# Designing a nanobody against an RND transporter

The target is an RND transporter from Hyphomicrobiales, possibly a single domain of it.

Target sequence: MTHNKFAAATLAFALLSSSAVLAQDAMVKGEVKKVDEAAKKITLKHDPIKSLGMDEGMTMVFRVQDPAMLKQVKAGDKVQFTAERGSDGIAITKIEKSK

Starting nanobody, numbered sequentially: QVQLVETGGGLVQPGGSLRLSCTASGFNFRNYMINWVRQAPGKGLEWLSGIIPSLGITYYADSVKGRFTISRDNAKNTLYLQMNSLQPDDTAVYFCAKASVVYPDGPTPLGELDYWGQGTQVTVSS

All structures and binding outcomes here are computed predictions, not measurements.

## CDR2 and CDR3

In trial 1, once N31T/L55V/Y103H/D105P is introduced, the binder is predicted to hold the target far more loosely. Originally, binder Leu55 rests against target Met54 and binder Tyr103 against target Val61, while binder Asn31 and Asp105 only graze the surface. The variant cannot be placed reliably, so contacts cannot tell us which substitution is responsible.

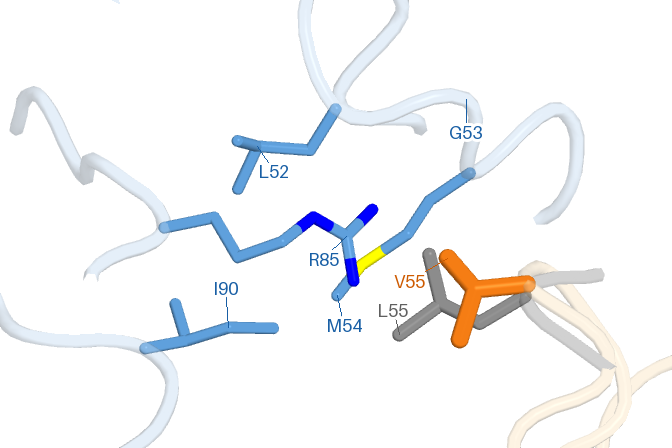
L55V laid onto the earlier pose, with the old side chain gray, the new one orange, and target residues including Met54, Arg85 and Ile90 blue. Each close-up shows one of several predicted models, with close polar atoms joined by dashes; the discussion ignores those that don't recur across predictions.

For trial 2, the model suggests that L55F/D105H leaves affinity much lower than before. Binder Phe55 keeps the leucine's contact with target Met54 and adds Gly53. Binder His105, replacing a loosely engaged aspartate, meets target Arg63, Gly89 and Ile90 and hydrogen-bonds to the Asp88 backbone. These added contacts do not explain the loss, and the starting design stays.

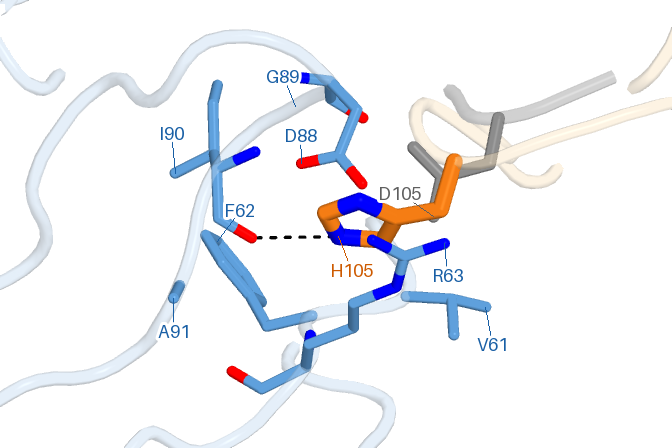
D105H beside target Arg63, Asp88, Gly89 and Ile90.

In trial 3, the S54L/L55F change helps predicted binding. Both old residues leaned on target Met54. Now binder Leu54 covers target Gly53, and binder Phe55 spreads across target Leu52, Met54, Arg85 and Ile90, a largely nonpolar patch that plausibly suits a ring. Binder Asn28 and Asn31 gain hydrogen bonds to target Asp55, although binder Arg30 loses its salt bridge to target Glu56. Since L55F also appeared in trial 2, its value may depend on its partners. This pair is carried forward.

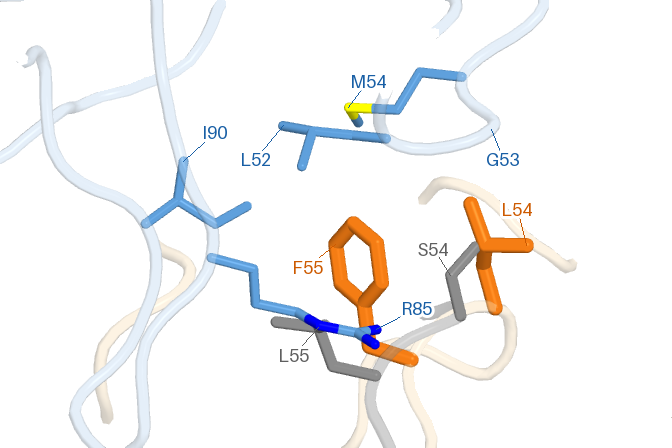
S54L/L55F near target Leu52, Gly53, Met54, Arg85 and Ile90, with the old binder laid onto the new pose.

## CDR1 and the target strand along CDR3

In trial 4, N31L/F55Y/V102F/P104N seems to diminish predicted affinity sharply. Binder Leu31 cannot make the asparagine's side-chain hydrogen bonds to target Asp55 and Glu56, and binder Tyr55 loses target Met54. Binder Phe102 preserves the backbone pairing with target Thr59 and Val61, while binder Asn104 adds hydrogen bonds to the target backbone. The lost interactions may outweigh the new ones, but no single cause is isolated.

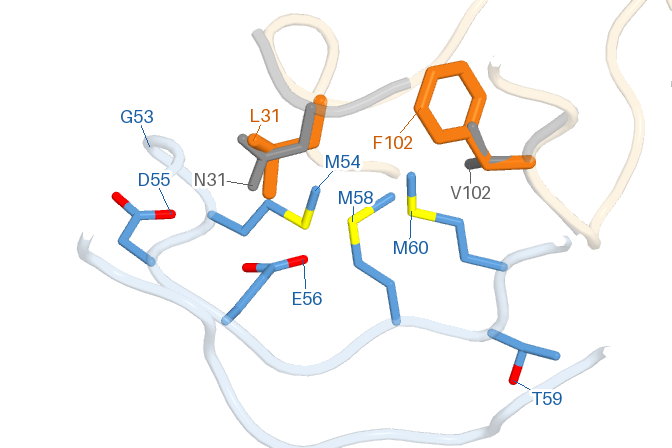
V102F and N31L with target Asp55, Glu56, Met58, Thr59 and Met60.

With Y103I alone in trial 5, the modelled binder grips far more loosely. Binder Tyr103 lies against target Val61, which the shorter, branched isoleucine scarcely reaches. Binder Asn28 and Asn31 also lose their hydrogen bonds to target Asp55. Hydrophobicity alone appears insufficient here, and the ring may help seat the whole binder. Tyr103 stays.

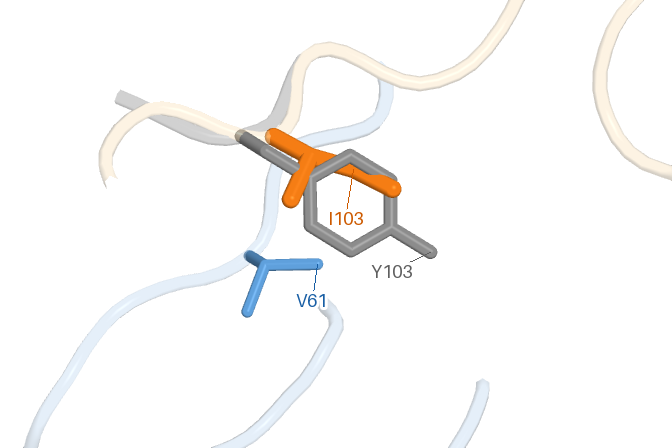
Y103I next to target Val61.

In trial 6, the model suggests that Y32F/L54E leaves affinity far lower. Binder residue 32 loses its contact with target Met58, binder residue 54 leaves target Gly53, and the pose shifts, with CDR1 giving up hydrogen bonds to target Asp55. Either the missing hydroxyl or the cost of burying a glutamate could be responsible.

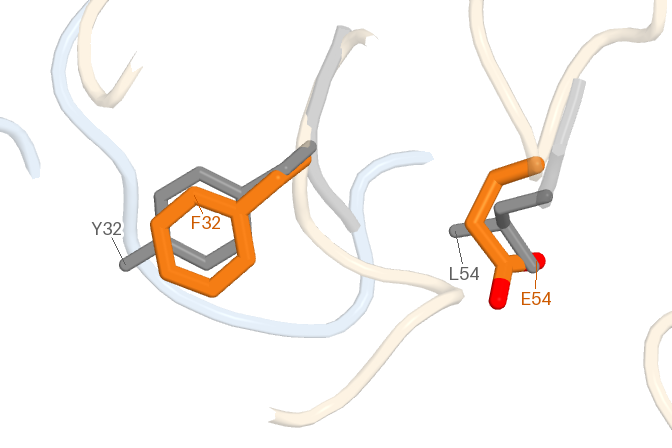
L54E and Y32F, with the old binder laid onto the new pose and no target residue close enough to draw.

The N31Y/D105Y change in trial 7 badly hurts predicted binding. In the best design so far, binder Asp105 forms a salt bridge with target Arg63, which tyrosine trades for packing against target Lys41, Val61 and Arg63. Binder Tyr31 reaches target Met54 and the Asp55 backbone but drops the hydrogen bond to Glu56. The added bulk apparently fails to repay the polar interactions it displaces.

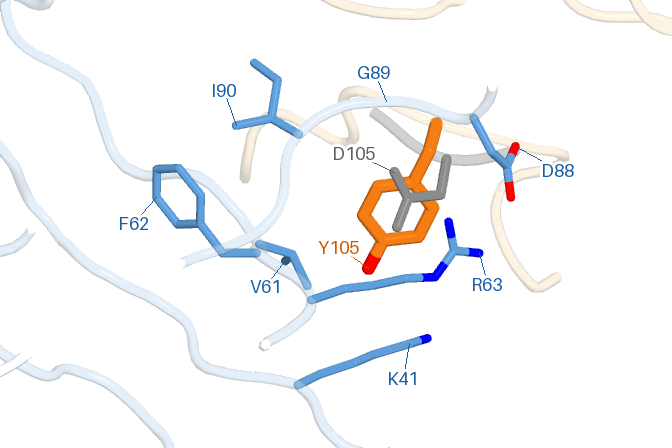
D105Y among target Lys41, Val61, Phe62 and Arg63.

## The surface around target Arg63 and Ile90

In trial 8, P53A/V101I/D105H/E112A seems to enhance predicted affinity. Binder His105 gives up the salt bridge but nestles against target Phe62, Arg63, Gly89 and Ile90, hydrogen-bonding to the Ile90 backbone. Binder Ile101 touches target Thr59 as valine did, and binder positions 53 and 112 make no lasting contact before or after. Binder Phe55 also gains target Met60, while some CDR1 contacts lapse.

A compact ring that both packs and hydrogen-bonds is an attractive explanation, but histidine is not tested alone, and it was part of the losing pair in trial 2. All four substitutions are carried forward.

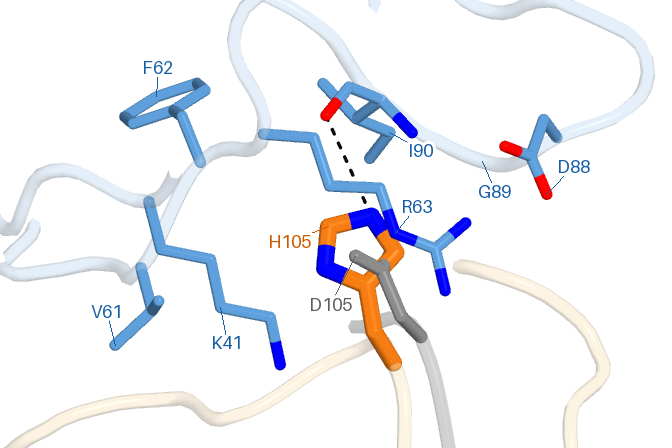
D105H with target Phe62, Arg63, Gly89 and Ile90.

Once P107R/T108P is made in trial 9, the binder is expected to bind more loosely. Neither position holds a steady contact with the target in either version, and binder Leu54 even gains a backbone hydrogen bond to target Arg85. The contacts leave this result unexplained, though moving a proline could change the shapes CDR3 prefers.

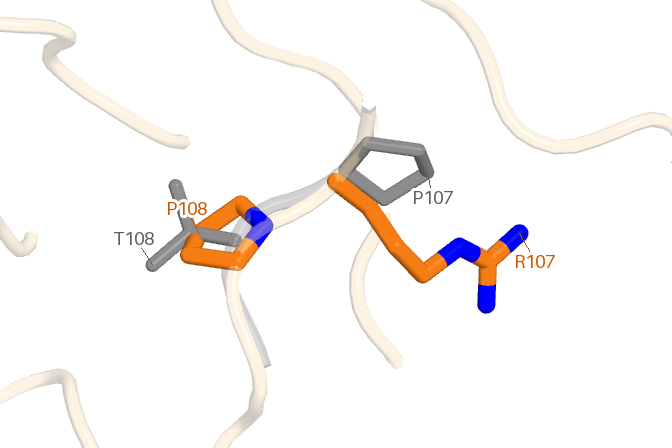
P107R/T108P, with no target residue near enough to be shown.

For trial 10, the model suggests that L54A/F55L/H105D/L110I lowers affinity. Binder Ala54 only brushes the target loop around Gly53, and binder Leu55 loses target Met60. Binder Asp105 regains the salt bridge to target Arg63 but surrenders histidine's broader fit, while binder residue 110 stays out of contact. Thinner packing in both loops is a reasonable reading.

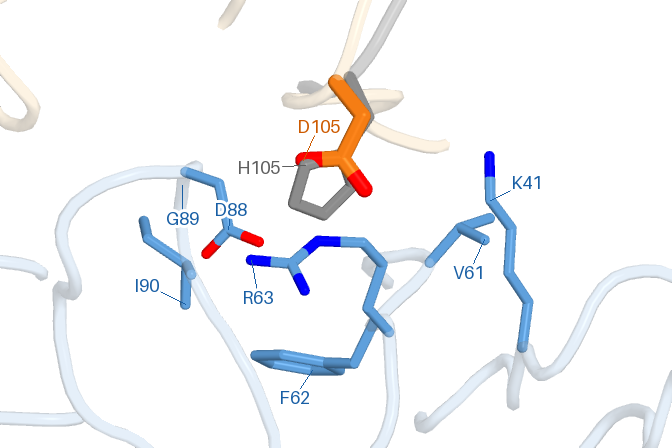
H105D facing target Phe62, Arg63, Gly89 and Ile90.

In trial 11, the F55L/I57F/I101V/H105G change hurts computed binding. Binder Leu55 loses target Met54 and Met60, and binder Gly105 has no side chain to fill histidine's place. Binder Phe57 picks up target Gly89, and binder Val101 still meets target Thr59. The new ring apparently cannot make up for those removed.

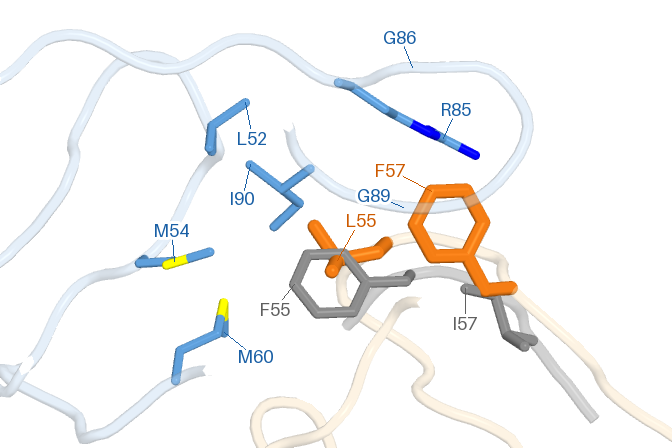
F55L and I57F near target Met54, Met60, Arg85, Gly89 and Ile90.

In trial 12, N28R/H105Y seems to diminish modelled affinity greatly. Binder Arg28 turns a glancing contact into a salt bridge with target Asp55. Binder Tyr105, however, lies against target Lys41 and Val61, abandoning histidine's site and its hydrogen bond to target Ile90. Together with trial 7, this suggests that tyrosine fits the site poorly, though neither trial tests it alone.

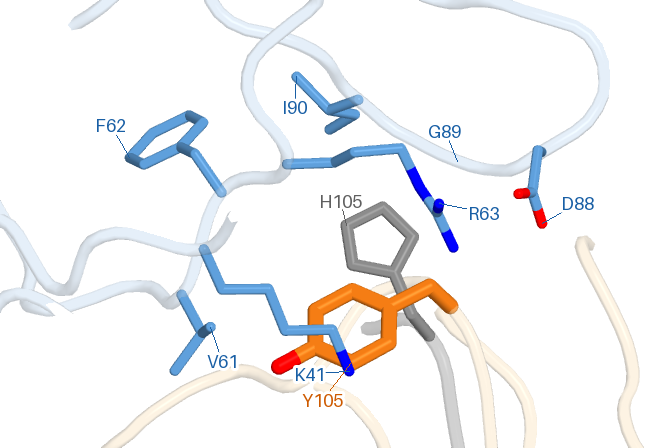
H105Y with target Lys41, Val61, Arg63 and Ile90.

With I101E/H105D in trial 13, predicted binding becomes looser. Binder Glu101 only skims target Thr43 and Thr59, whereas isoleucine sat against Thr59. Binder Asp105 again pairs with target Arg63 but loses Phe62, Gly89 and Ile90. As in trial 10, restoring the salt bridge is not enough, and the trial 8 design remains the best design so far.

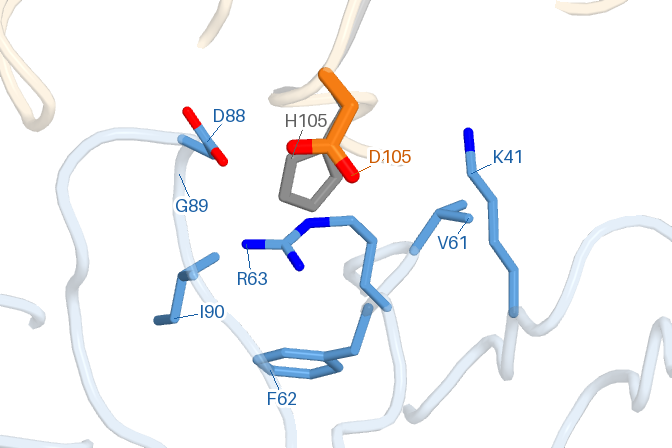
H105D alongside target Phe62, Arg63, Gly89 and Ile90.

## CDR2 and the patch around target Met54

In trial 14, the model suggests that T58I leaves affinity higher than before. Neither threonine nor isoleucine at binder position 58 makes steady contact with the target, so direct interactions do not explain the gain. An indirect effect on CDR2 is possible. Because it is tested alone, this substitution earns the credit, and it is carried forward.

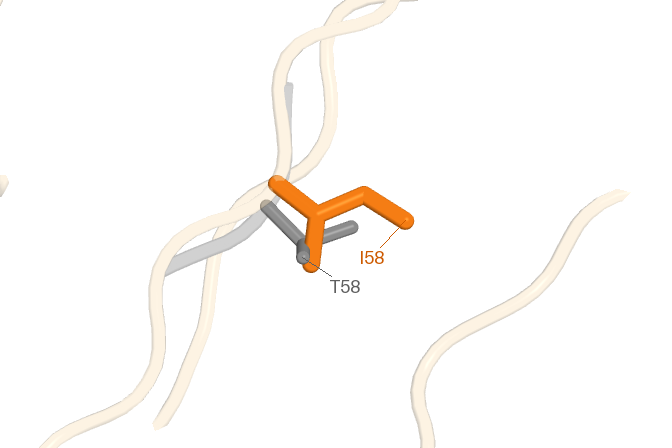
T58I, with no target residue close enough to appear.

The N28S/F55S/I101L/P104S change in trial 15 severely hurts predicted binding. Beforehand, binder Phe55 covers target Met54, Met60 and Ile90, and binder Pro104 sits against target Met60, Val61 and Ile90. Binder Ile101 meets target Thr59, while binder Asn28 is peripheral. No dependable complex emerges for the variant. Putting small polar serines over that nonpolar surface is a plausible cause, but an unproven one.

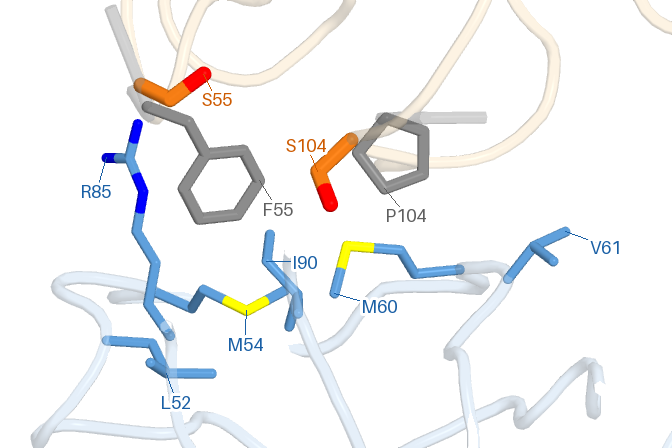
F55S and P104S laid onto the earlier pose, near target Met54, Met60, Val61 and Ile90.

In trial 16, F55Y alone seems to diminish predicted affinity steeply. Binder Tyr55 touches target Met54, Arg85 and Ile90, but loses Met60 and the backbone hydrogen bond to Arg85. Binder Pro104 also parts from target Ile90. The only chemical difference is a hydroxyl, so this site probably tolerates the extra length or polarity poorly. Phe55 stays.

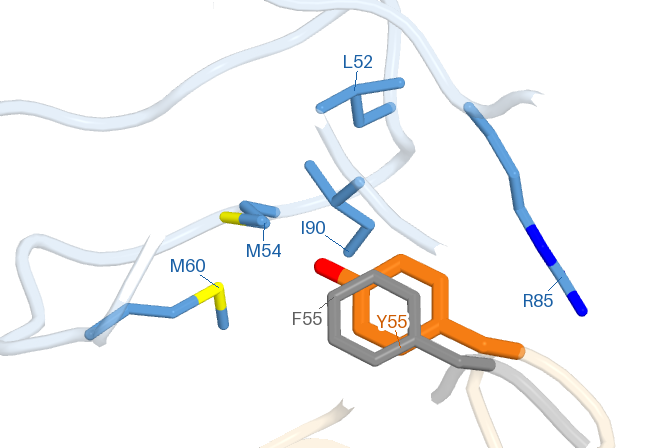
F55Y among target Leu52, Met54, Met60, Arg85 and Ile90.

Once L54I/F55W/I101M/P104T is introduced in trial 17, the binder is predicted to attach far more loosely. The replaced residues contacted target Gly53, Thr59 and the patch around Met60 and Ile90. The variant's placement is too uncertain to read new contacts. Tryptophan may be too bulky, or losing proline may relax CDR3, but these effects cannot be separated.

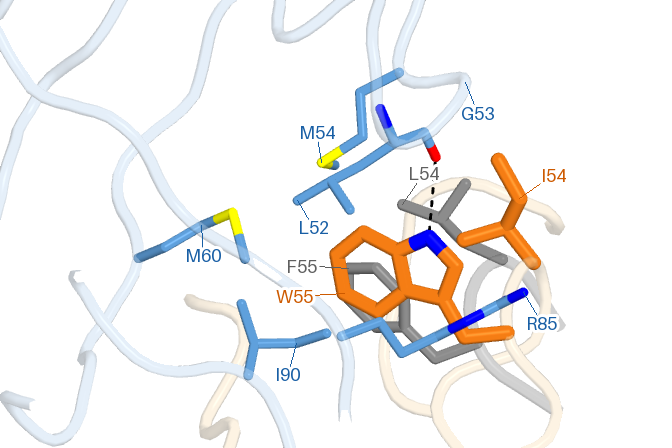
F55W and L54I near target Gly53, Met54, Met60, Arg85 and Ile90.

## The whole interface

The overall best is the trial 14 design, carrying P53A/S54L/L55F/T58I/V101I/D105H/E112A. It is predicted to bind far better than the start, with a confidently modelled interface.

Final sequence: QVQLVETGGGLVQPGGSLRLSCTASGFNFRNYMINWVRQAPGKGLEWLSGIIALFGIIYYADSVKGRFTISRDNAKNTLYLQMNSLQPDDTAVYFCAKASIVYPHGPTPLGALDYWGQGTQVTVSS

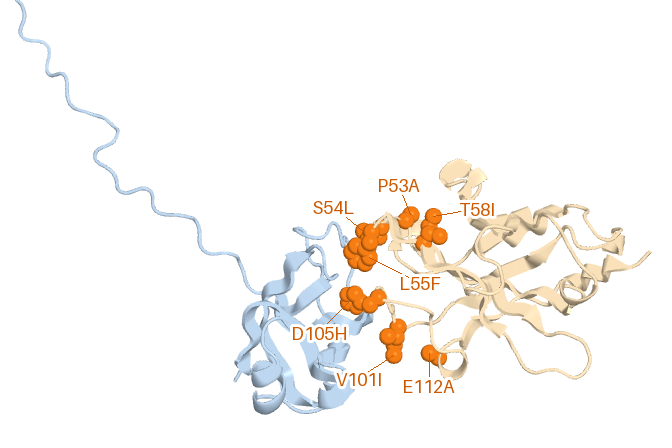
The final complex, with the target pale blue, the binder pale orange, and side chains that differ from the start as orange spheres.

The predictions favor a binder that pairs its CDR3 backbone with a target strand and covers the neighboring nonpolar surface. Binder Val102 supplies the pairing with target Thr59 and Val61. Around it, the favored arrangement has aliphatic Ile101 against target Thr59, aromatic Tyr103 against target Val61, and Pro104 over target Met60, Val61 and Ile90. In this setting, designs with histidine at binder position 105 fare best, combining packing with a hydrogen bond to the target Ile90 backbone.

In CDR2, the predictions favor Leu54 beside target Gly53, a plain phenyl ring at position 55 against target Met54, Met60 and Ile90, and Ile58 outside the contact surface. In CDR1, Asn31 offers a small polar partner for target Asp55 and Glu56.

The clearest substitutions to avoid are F55Y and Y103I, each very costly by itself in the predictions. Evidence from combined substitutions also argues against acidic residues at binder positions 54 and 101, leucine or tyrosine at 31, tyrosine at 105, shrinking Phe55, and replacing the CDR3 prolines. Context matters throughout: Phe55 and His105 both belong to the best design, yet added to the starting sequence without the other substitutions, they make predicted binding far worse.